# Antibody mutations against a bacterial DUF2480 family protein

The target is a bacterial DUF2480 family protein: METIHLDDFLVDGAIREKNFRQKISEIDWKQYQNKRVLIRGCSEAIVPTWAYLMITSNLAIYVSRIYFGELKSAVKIFTNNSI

The starting antibody Fv, with each chain numbered sequentially, is: VH: EVQLVESGGGLVQPGGSLRLSCAASGFTLRRYYMNWVRQAPGKGLEWVGEINSGDLTVTTHYAESVKGRFTISRDDSKNSLYLQMNSLKTEDTAVYYCARLSEGTPGEGDGYNAFDPWGQGTTVTVSS VL: DIVMTQTPLSLSVTPGQPASISCKSSQSLLDNNEDYVLNWVLQKPGQSPQRLIYEASNRASGVPDRFSGSGSGTDFTLKISRVEAEDVGVYYCMQVKGHNTFGQGTKLEIK

Folding the sequences together gives this model.
Amino acid sequence: METIHLDDFLVDGAIREKNFRQKISEIDWKQYQNKRVLIRGCSEAIVPTWAYLMITSNLAIYVSRIYFGELKSAVKIFTNNSI
Amino acid sequence: EVQLVESGGGLVQPGGSLRLSCAASGFTLRRYYMNWVRQAPGKGLEWVGEINSGDLTVTTHYAESVKGRFTISRDDSKNSLYLQMNSLKTEDTAVYYCARLSEGTPGEGDGYNAFDPWGQGTTVTVSS
Amino acid sequence: DIVMTQTPLSLSVTPGQPASISCKSSQSLLDNNEDYVLNWVLQKPGQSPQRLIYEASNRASGVPDRFSGSGSGTDFTLKISRVEAEDVGVYYCMQVKGHNTFGQGTKLEIK
């Protein structure tokens, strides 16, 4: 399983739309092909709902499963039924 | 390089107290579940306790043998993990390791749901 | 707590021969993420423990391919296809589903 931590998208302690969109566009999402992915929120900042939606929509094309939360208490939020 | 270094071990009398430290480098400690594991002389590994990842609500879990006597905490500003040991007994004599519960990180070669890295250990001796 | 039981507790092997270690858990190690959260750890003489196998069957980075893990549910096995002198040490299975508990350890020695 791979982890995406929203703290890695912070600019000056916040999720900023312009910077976030740029970082999203630079990710090679194909690296997640058929993988399971855990999405971790920020510990120091409020993550806007649209940021989670953008991550999820890009992952859903490639992944087998998406989970959200802390490693031992994560919730499954997406299953790729095409497999 | 990711690394954990324990310190604070020593000789203490039964009923005494000791505080162990575990300094992390090369990663952000609060992102991960962190663990203490001990090994008594000539014995196997015994889990001591765990502190959760994240910063919203701190949750700790302990082995029954230490519950109520030991407390795990962390200091994010120092990127360090602590084990406060109170009411020490001779059976607490051991080498104490800290260990990170790894999460998969793209491109870093990390495993998943495994202890990595381990520290080198610090020795605690509880003796009269 | 989940009890982890290893067999054998001691193993003496001629170099080049295979070795096999069994680990049984008191309950299923399938977690909420649909993974078997069973690990194998090696402690070489005088060293800290080190990761060998994670999630029952995945070799950690740098672990030789002569090591393999298998199993599901409550029954797990570590195999070494050809034992080498550097493989000496104590092998532990451990689980990270609940309170993280270890097996008793299996001491591997060379004949």
């Amino acid at each position: 399983m791979e982890t995406i931590h929203l703290d890695d998208f912070l600019v000056d302690g916040a999720i900023r739309e312009k910077n976030f969109r740029q970082k999203i566009s630079e990710i090679d999402w194909k690296q997640y092909q058929n993988k399971r992915v855990l999405i971790r929120g920020c510990s120091e900042a409020i993550v806007p709902t649209w940021a989670y939606l953008m991550i999820t929509s890009n992952l859903a094309i490639y992944v087998s499963r998406i989970y959200f939360g802390e490693l031992k208490s994560a919730v499954k939020i997406f299953t790729n039924n095409s497999i | 390089e990711v690394q954990l270094v324990e310190s604070g071990g020593g000789l203490v009398q039964p009923g005494g107290s000791l505080r162990l430290s575990c300094a992390a480098s090369g990663f952000t400690l609060r992102r991960y579940y962190m663990n203490w594991v001990r090994q008594a002389p000539g014995k196997g590994l015994e889990w001591v306790g765990e502190i959760n990842s994240g910063d919203l609500t701190v949750t700790t879990h302990y082995a029954e043998s230490v519950k109520g006597r030991f407390t795990i905490s962390r200091d994010d500003s120092k990127n360090s993990l602590y084990l406060q040991m109170n009411s020490l007994k001779t059976e607490d004599t051991a080498v104490y390791y800290c260990a990170r519960l790894s999460e998969g990180t793209p491109g870093e070669g990390d495993g998943y749901n495994a202890f990595d890295p381990w520290g080198q250990g610090t020795t605690v001796t509880v003796s009269s | 707590d989940i009890v982890m039981t290893q067999t054998p507790l001691s193993l003496s092997v001629t170099p080049g021969q295979p070795a096999s270690i069994s680990c049984k858990s008191s309950q299923s190690l399938l977690d909420n993420n649909e993974d078997y959260v069973l690990n194998w750890v090696l402690q070489k003489p005088g060293q800290s423990p080190q990761r060998l196998i994670y999630e029952a069957s995945n070799r950690a980075s740098g672990v030789p391919d002569r090591f393999s893990g298998s199993g599901s549910g409550t029954d797990f096995t570590l195999k070494i296809s050809r034992v080498e002198a550097e493989d000496v040490g104590v092998y532990y299975c451990m689980q990270v589903k609940g309170h993280n508990t270890f097996g008793q350890g299996t001491k591997l020695e060379i004949k």

Nothing here is measured; every structure and outcome is a computed prediction.

## Heavy-chain CDR-H1 and CDR-H3

How does heavy-chain R30S affect the bound state?

The predicted bound state is essentially unaltered, and the starting design remains the baseline. Arginine forms salt bridges with target D7 and E44 and a hydrogen bond with target S43, whereas serine makes no lasting contact. Heavy-chain R31 picks up a salt bridge to target D7, which may offset the loss.

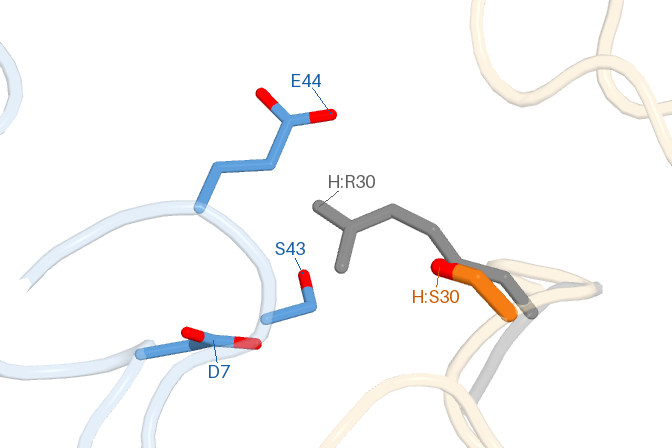
Heavy-chain R30S with target D7, S43 and E44, showing the old side chain in gray, the new one in orange and target residues in blue. Here and below, any dashes link polar atoms that lie close in one sampled model; a bond that most other predictions lack is treated as absent in the text.

Are heavy-chain R30Y, E103W and T105N together harmful or helpful to the complex?

They are predicted to be harmful and are dropped. They remove the charges that pair heavy-chain R30 with target D7 and E44, and heavy-chain E103 with target R40; heavy-chain T105 only grazes target E2. Lost charge pairing is a plausible cause, but the new residues cannot be placed reliably, and no single mutation can be blamed.

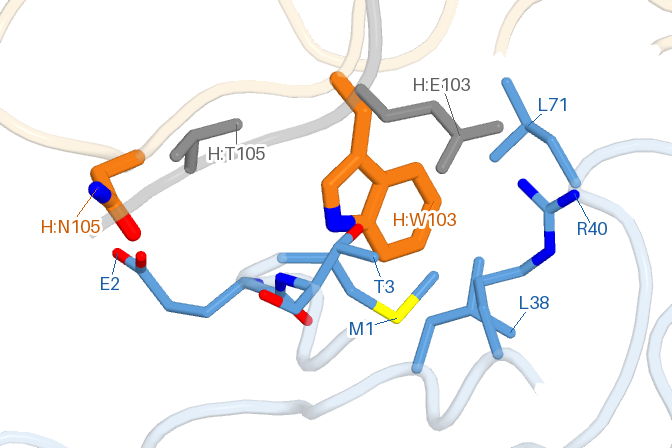
Heavy-chain E103W and T105N laid onto the earlier pose, with target M1, E2, T3, L38, R40 and L71.

Does heavy-chain G104N raise binding?

It does in the prediction, and it joins the baseline. Asparagine keeps glycine's backbone-to-backbone hydrogen bond with target T3 and also rests against target E2. Elsewhere, heavy-chain R31 gains a salt bridge to target D7, heavy-chain D55 meets target E70, and heavy-chain T105 hydrogen-bonds to target H5. The added side chain may help seat the loop along the target's first strand.

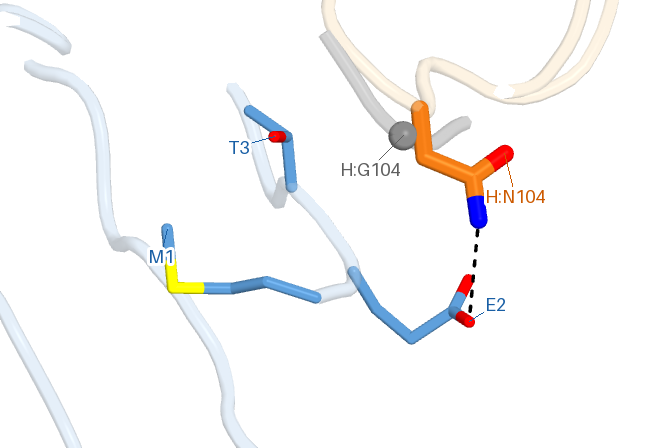
Heavy-chain G104N with target M1, E2 and T3.

What does heavy-chain G109K do to the bound state?

The modelled bound state is destabilised, so glycine stays. Glycine has no persistent contact here, while lysine brings a positive charge close to target K35. Repulsion may shift the binder, since heavy-chain R31, D55 and T105 lose their bonds to target D7, G41 and H5, respectively.

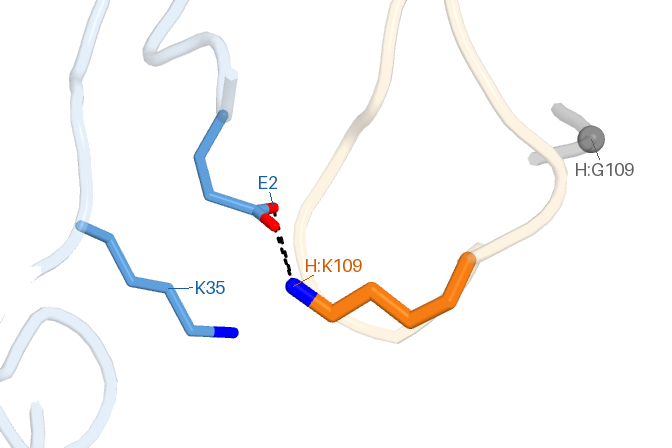
Heavy-chain G109K with target E2 and K35, the old binder laid onto the new pose.

Is heavy-chain S102P harmful or helpful to the complex?

It is predicted to be very harmful and is discarded. Serine only brushes target L71, and proline's placement is uncertain, so contacts do not explain the result. Proline restricts the backbone and removes its amide hydrogen, which could distort CDR-H3.

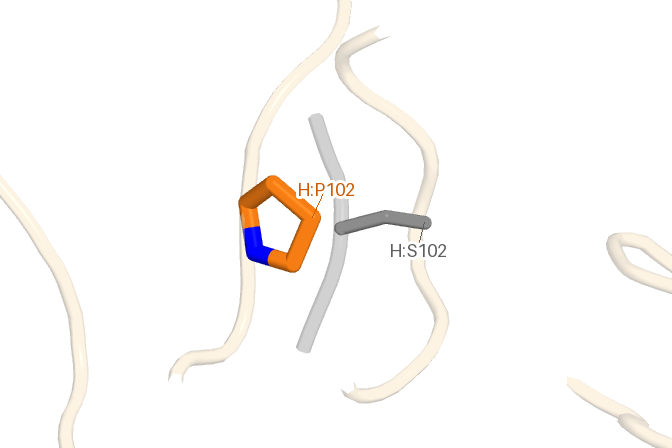
Heavy-chain S102P, with no target residue near enough to draw.

Does heavy-chain E103Y raise binding?

It doesn't; predicted binding falls sharply, and glutamate stays. Glutamate forms a salt bridge with target R40 and lies against target L71, while tyrosine cannot be positioned with confidence. Both variants with an aromatic residue here fare worse, suggesting a need for the negative charge or the slimmer side chain.

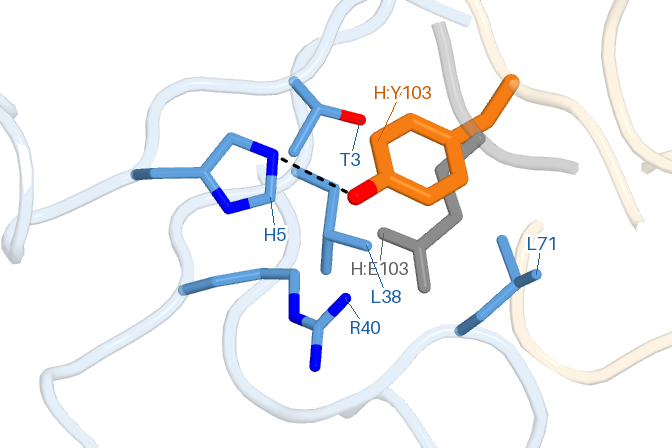
Heavy-chain E103Y with target T3, H5, L38, R40 and L71.

How would you characterise the impact of heavy-chain T105N on the bound state?

The computed bound state is about the same, so the baseline stands. Threonine both hydrogen-bonds to target H5 and leans against it; asparagine keeps only the bond. Either small polar residue seems adequate, which hints that the other mutations account for the second step's setback.

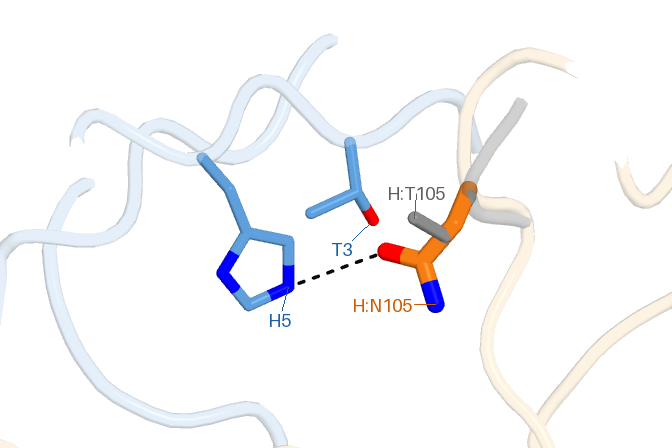
Heavy-chain T105N with target T3 and H5.

## The loops around target Y67 to K72

Are heavy-chain L56G and N113Y, together with light-chain N33D, harmful or helpful to the complex?

They are predicted to be helpful, and all three enter the baseline. Glycine gives up most of leucine's contact with target E70, and tyrosine sits against target L71 as asparagine does before it. Light-chain N33 touches target M1 and Y67 and makes backbone-mediated hydrogen bonds with target R36, Y67 and L71; aspartate holds none of these steadily.

Meanwhile, heavy-chain Y112 gains contact with target E2 and hydrogen bonds to the backbone of target E2 and T3. The benefit may come from the loops settling differently, but it cannot be assigned to any one mutation.

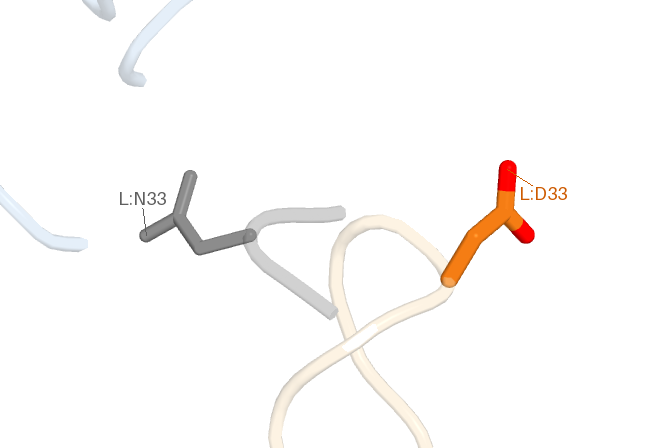
Light-chain N33D, the old binder laid onto the new pose, with no target residue near enough to draw.

Does heavy-chain D55N raise binding?

It doesn't; it lowers predicted binding and is not kept. In the baseline, aspartate forms a salt bridge with target R40, hydrogen-bonds to the backbone of target G41 and touches target E70. Asparagine merely skims target G41, C42, S43 and Y52. The two side chains are similar in size, so the lost charge probably matters, outweighing new CDR-H3 contacts with target E2, T3 and H5.

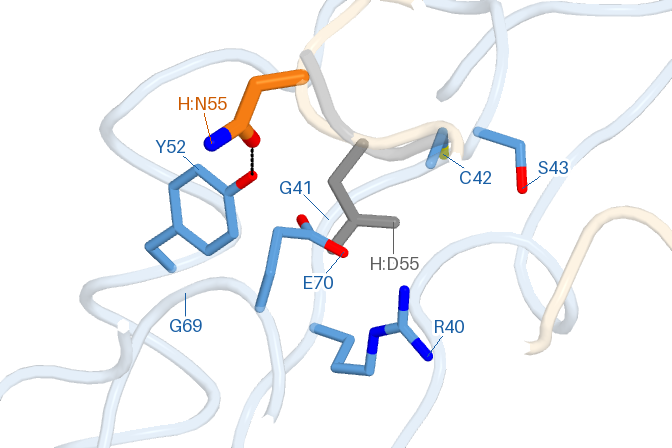
Heavy-chain D55N with target R40, G41, C42, S43, Y52, G69 and E70.

How do heavy-chain E50Q and G56E, together with light-chain N32Y, affect the bound state?

The predicted bound state is destabilised, and none is carried forward. Glutamine reduces a salt bridge with target K72 to a hydrogen bond, and the new glutamate presses a like charge against target E70, which glycine scarcely reaches. On the light chain, tyrosine extends asparagine's contact with target Y67 to target M1, R36, L71 and A74.

Light-chain D33 also gains salt bridges with target R65 and K76, while heavy-chain Y112 loses its bonds to the backbone of target E2 and T3. The heavy-chain charge changes may outweigh the light-chain gains, though this step does not separate them.

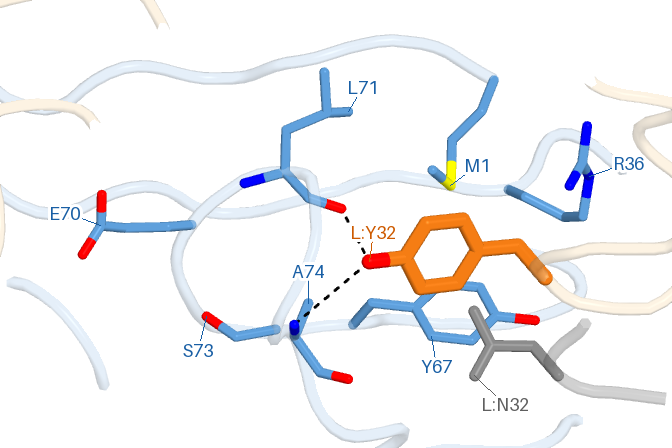
Light-chain N32Y with target M1, R36, Y67, E70, L71, S73 and A74.

## The loops around the target's N-terminus

On the present baseline, is heavy-chain G109K harmful or helpful to the complex?

It is again predicted to be harmful and is dropped. Where glycine has no regular partner, lysine now forms a salt bridge with target E2, but it still lies near target K35. Heavy-chain T105 and Y112 lose hydrogen bonds to target H5 and the target M1 backbone, respectively. Repulsion, or the loss of glycine's flexibility, would fit both attempts.

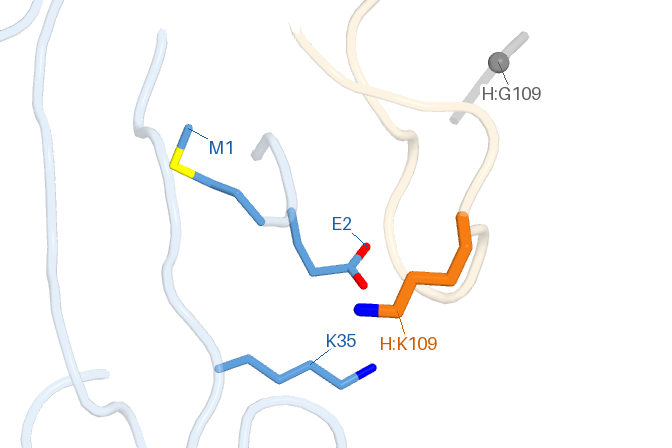
Heavy-chain G109K with target M1, E2 and K35, the old binder laid onto the new pose.

Does heavy-chain G107R raise binding?

It doesn't; it greatly lowers predicted binding, so the baseline stands. Neither residue holds a contact with the target, so the effect seems indirect. Heavy-chain R31 loses its salt bridge to target D7, heavy-chain L101 its contact with target K72, and heavy-chain N104 its bond to the target M1 backbone. The loop may need glycine to adopt its shape.

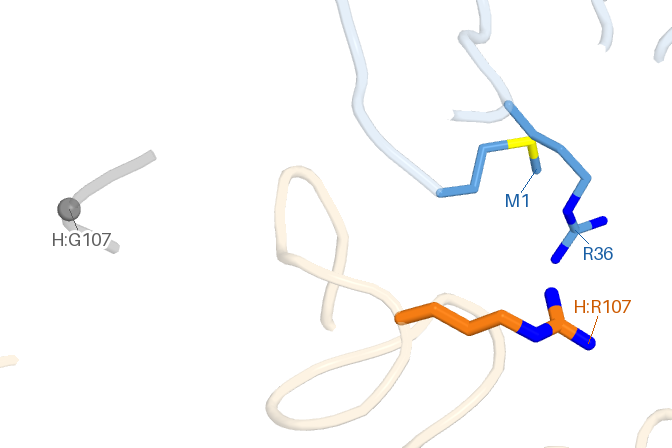
Heavy-chain G107R with target M1 and R36, the old binder laid onto the new pose.

What is the impact of heavy-chain R31N on the bound state?

The modelled bound state is destabilised, and arginine stays. The backbone hydrogen bond to target R40 survives, but the salt bridges with target D7 and D8 and the contact with target H5 disappear. Heavy-chain T105 also loses its bond to that histidine. A short, neutral side chain appears poorly suited to this acidic helical patch.

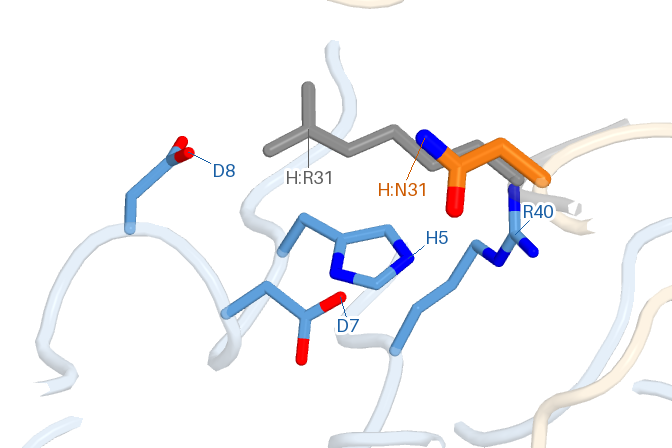
Heavy-chain R31N with target H5, D7, D8 and R40.

Is heavy-chain Y112T harmful or helpful to the complex?

It is predicted to be helpful and becomes part of the baseline. Tyrosine hydrogen-bonds along target M1, E2 and T3 and lies against target M1, E2 and L71. Threonine keeps only the bond to the target M1 backbone and the contact with target L71, and light-chain E34 loses a salt bridge with target R36.

In exchange, heavy-chain E103 hydrogen-bonds to target T3, and heavy-chain N104 and T105 settle against target E2 and H5, respectively. The smaller residue may let the rest of the loop fit the strand more closely.

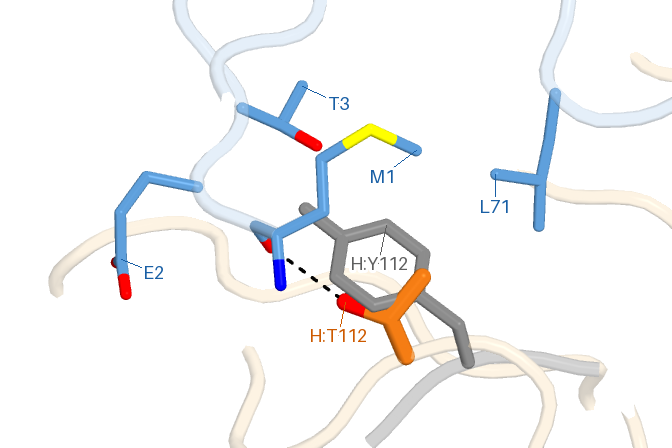
Heavy-chain Y112T with target M1, E2, T3 and L71.

## Light-chain CDR-L3

Does light-chain G98N raise binding?

It doesn't; predicted binding is roughly flat, and glycine stays. Glycine's backbone hydrogen-bonds to target K72, while asparagine has no stable contact. That lysine has several other partners, which may make this bond dispensable.

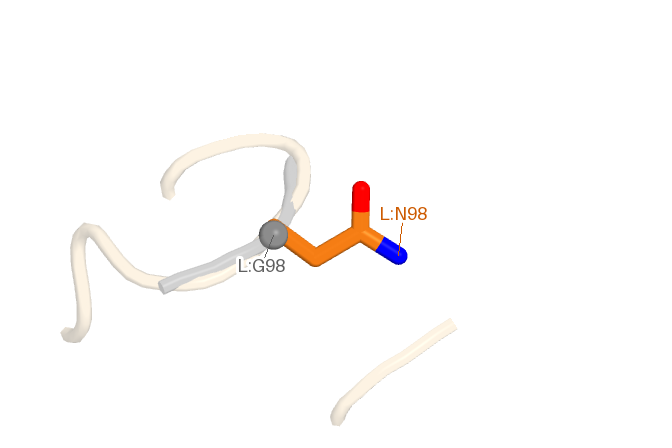
Light-chain G98N, with no target residue near enough to draw.

## The whole interface

The best design carries heavy-chain L56G, G104N, Y112T and N113Y with light-chain N33D. It is predicted to bind far better than the start, with moderate confidence in the modelled interface.

Its sequence is: VH: EVQLVESGGGLVQPGGSLRLSCAASGFTLRRYYMNWVRQAPGKGLEWVGEINSGDGTVTTHYAESVKGRFTISRDDSKNSLYLQMNSLKTEDTAVYYCARLSENTPGEGDGTYAFDPWGQGTTVTVSS VL: DIVMTQTPLSLSVTPGQPASISCKSSQSLLDNDEDYVLNWVLQKPGQSPQRLIYEASNRASGVPDRFSGSGSGTDFTLKISRVEAEDVGVYYCMQVKGHNTFGQGTKLEIK

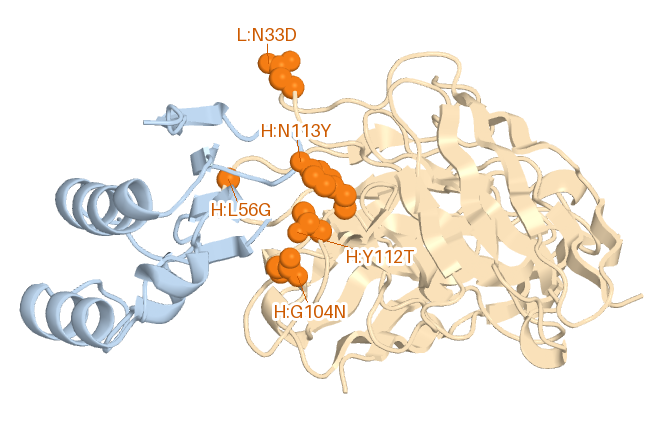
The final complex, with the target in pale blue, the binder in pale orange and side chains that differ from the start as orange spheres.

The predictions favor matched charges: acidic heavy-chain D55 and E103 around target R40, and basic heavy-chain R31 against target D7 and D8. In the model, heavy-chain E50 pairs with target K72, and acidic light-chain E34, D35 and E55 face target R65 or R36, though none of these is tested alone. Heavy-chain Y33, L101 and Y113 offer aromatic or aliphatic surfaces to target L71.

Along the target's N-terminal stretch, the predictions favor compact polar residues at heavy-chain 104, 105 and 112. Heavy-chain 30 tolerates serine, and light-chain 98 tolerates asparagine. On the heavy chain, the predictions argue against neutralising 31 or 55, proline at 102, aromatics at 103, and long basic side chains in place of the glycines at 107 and 109.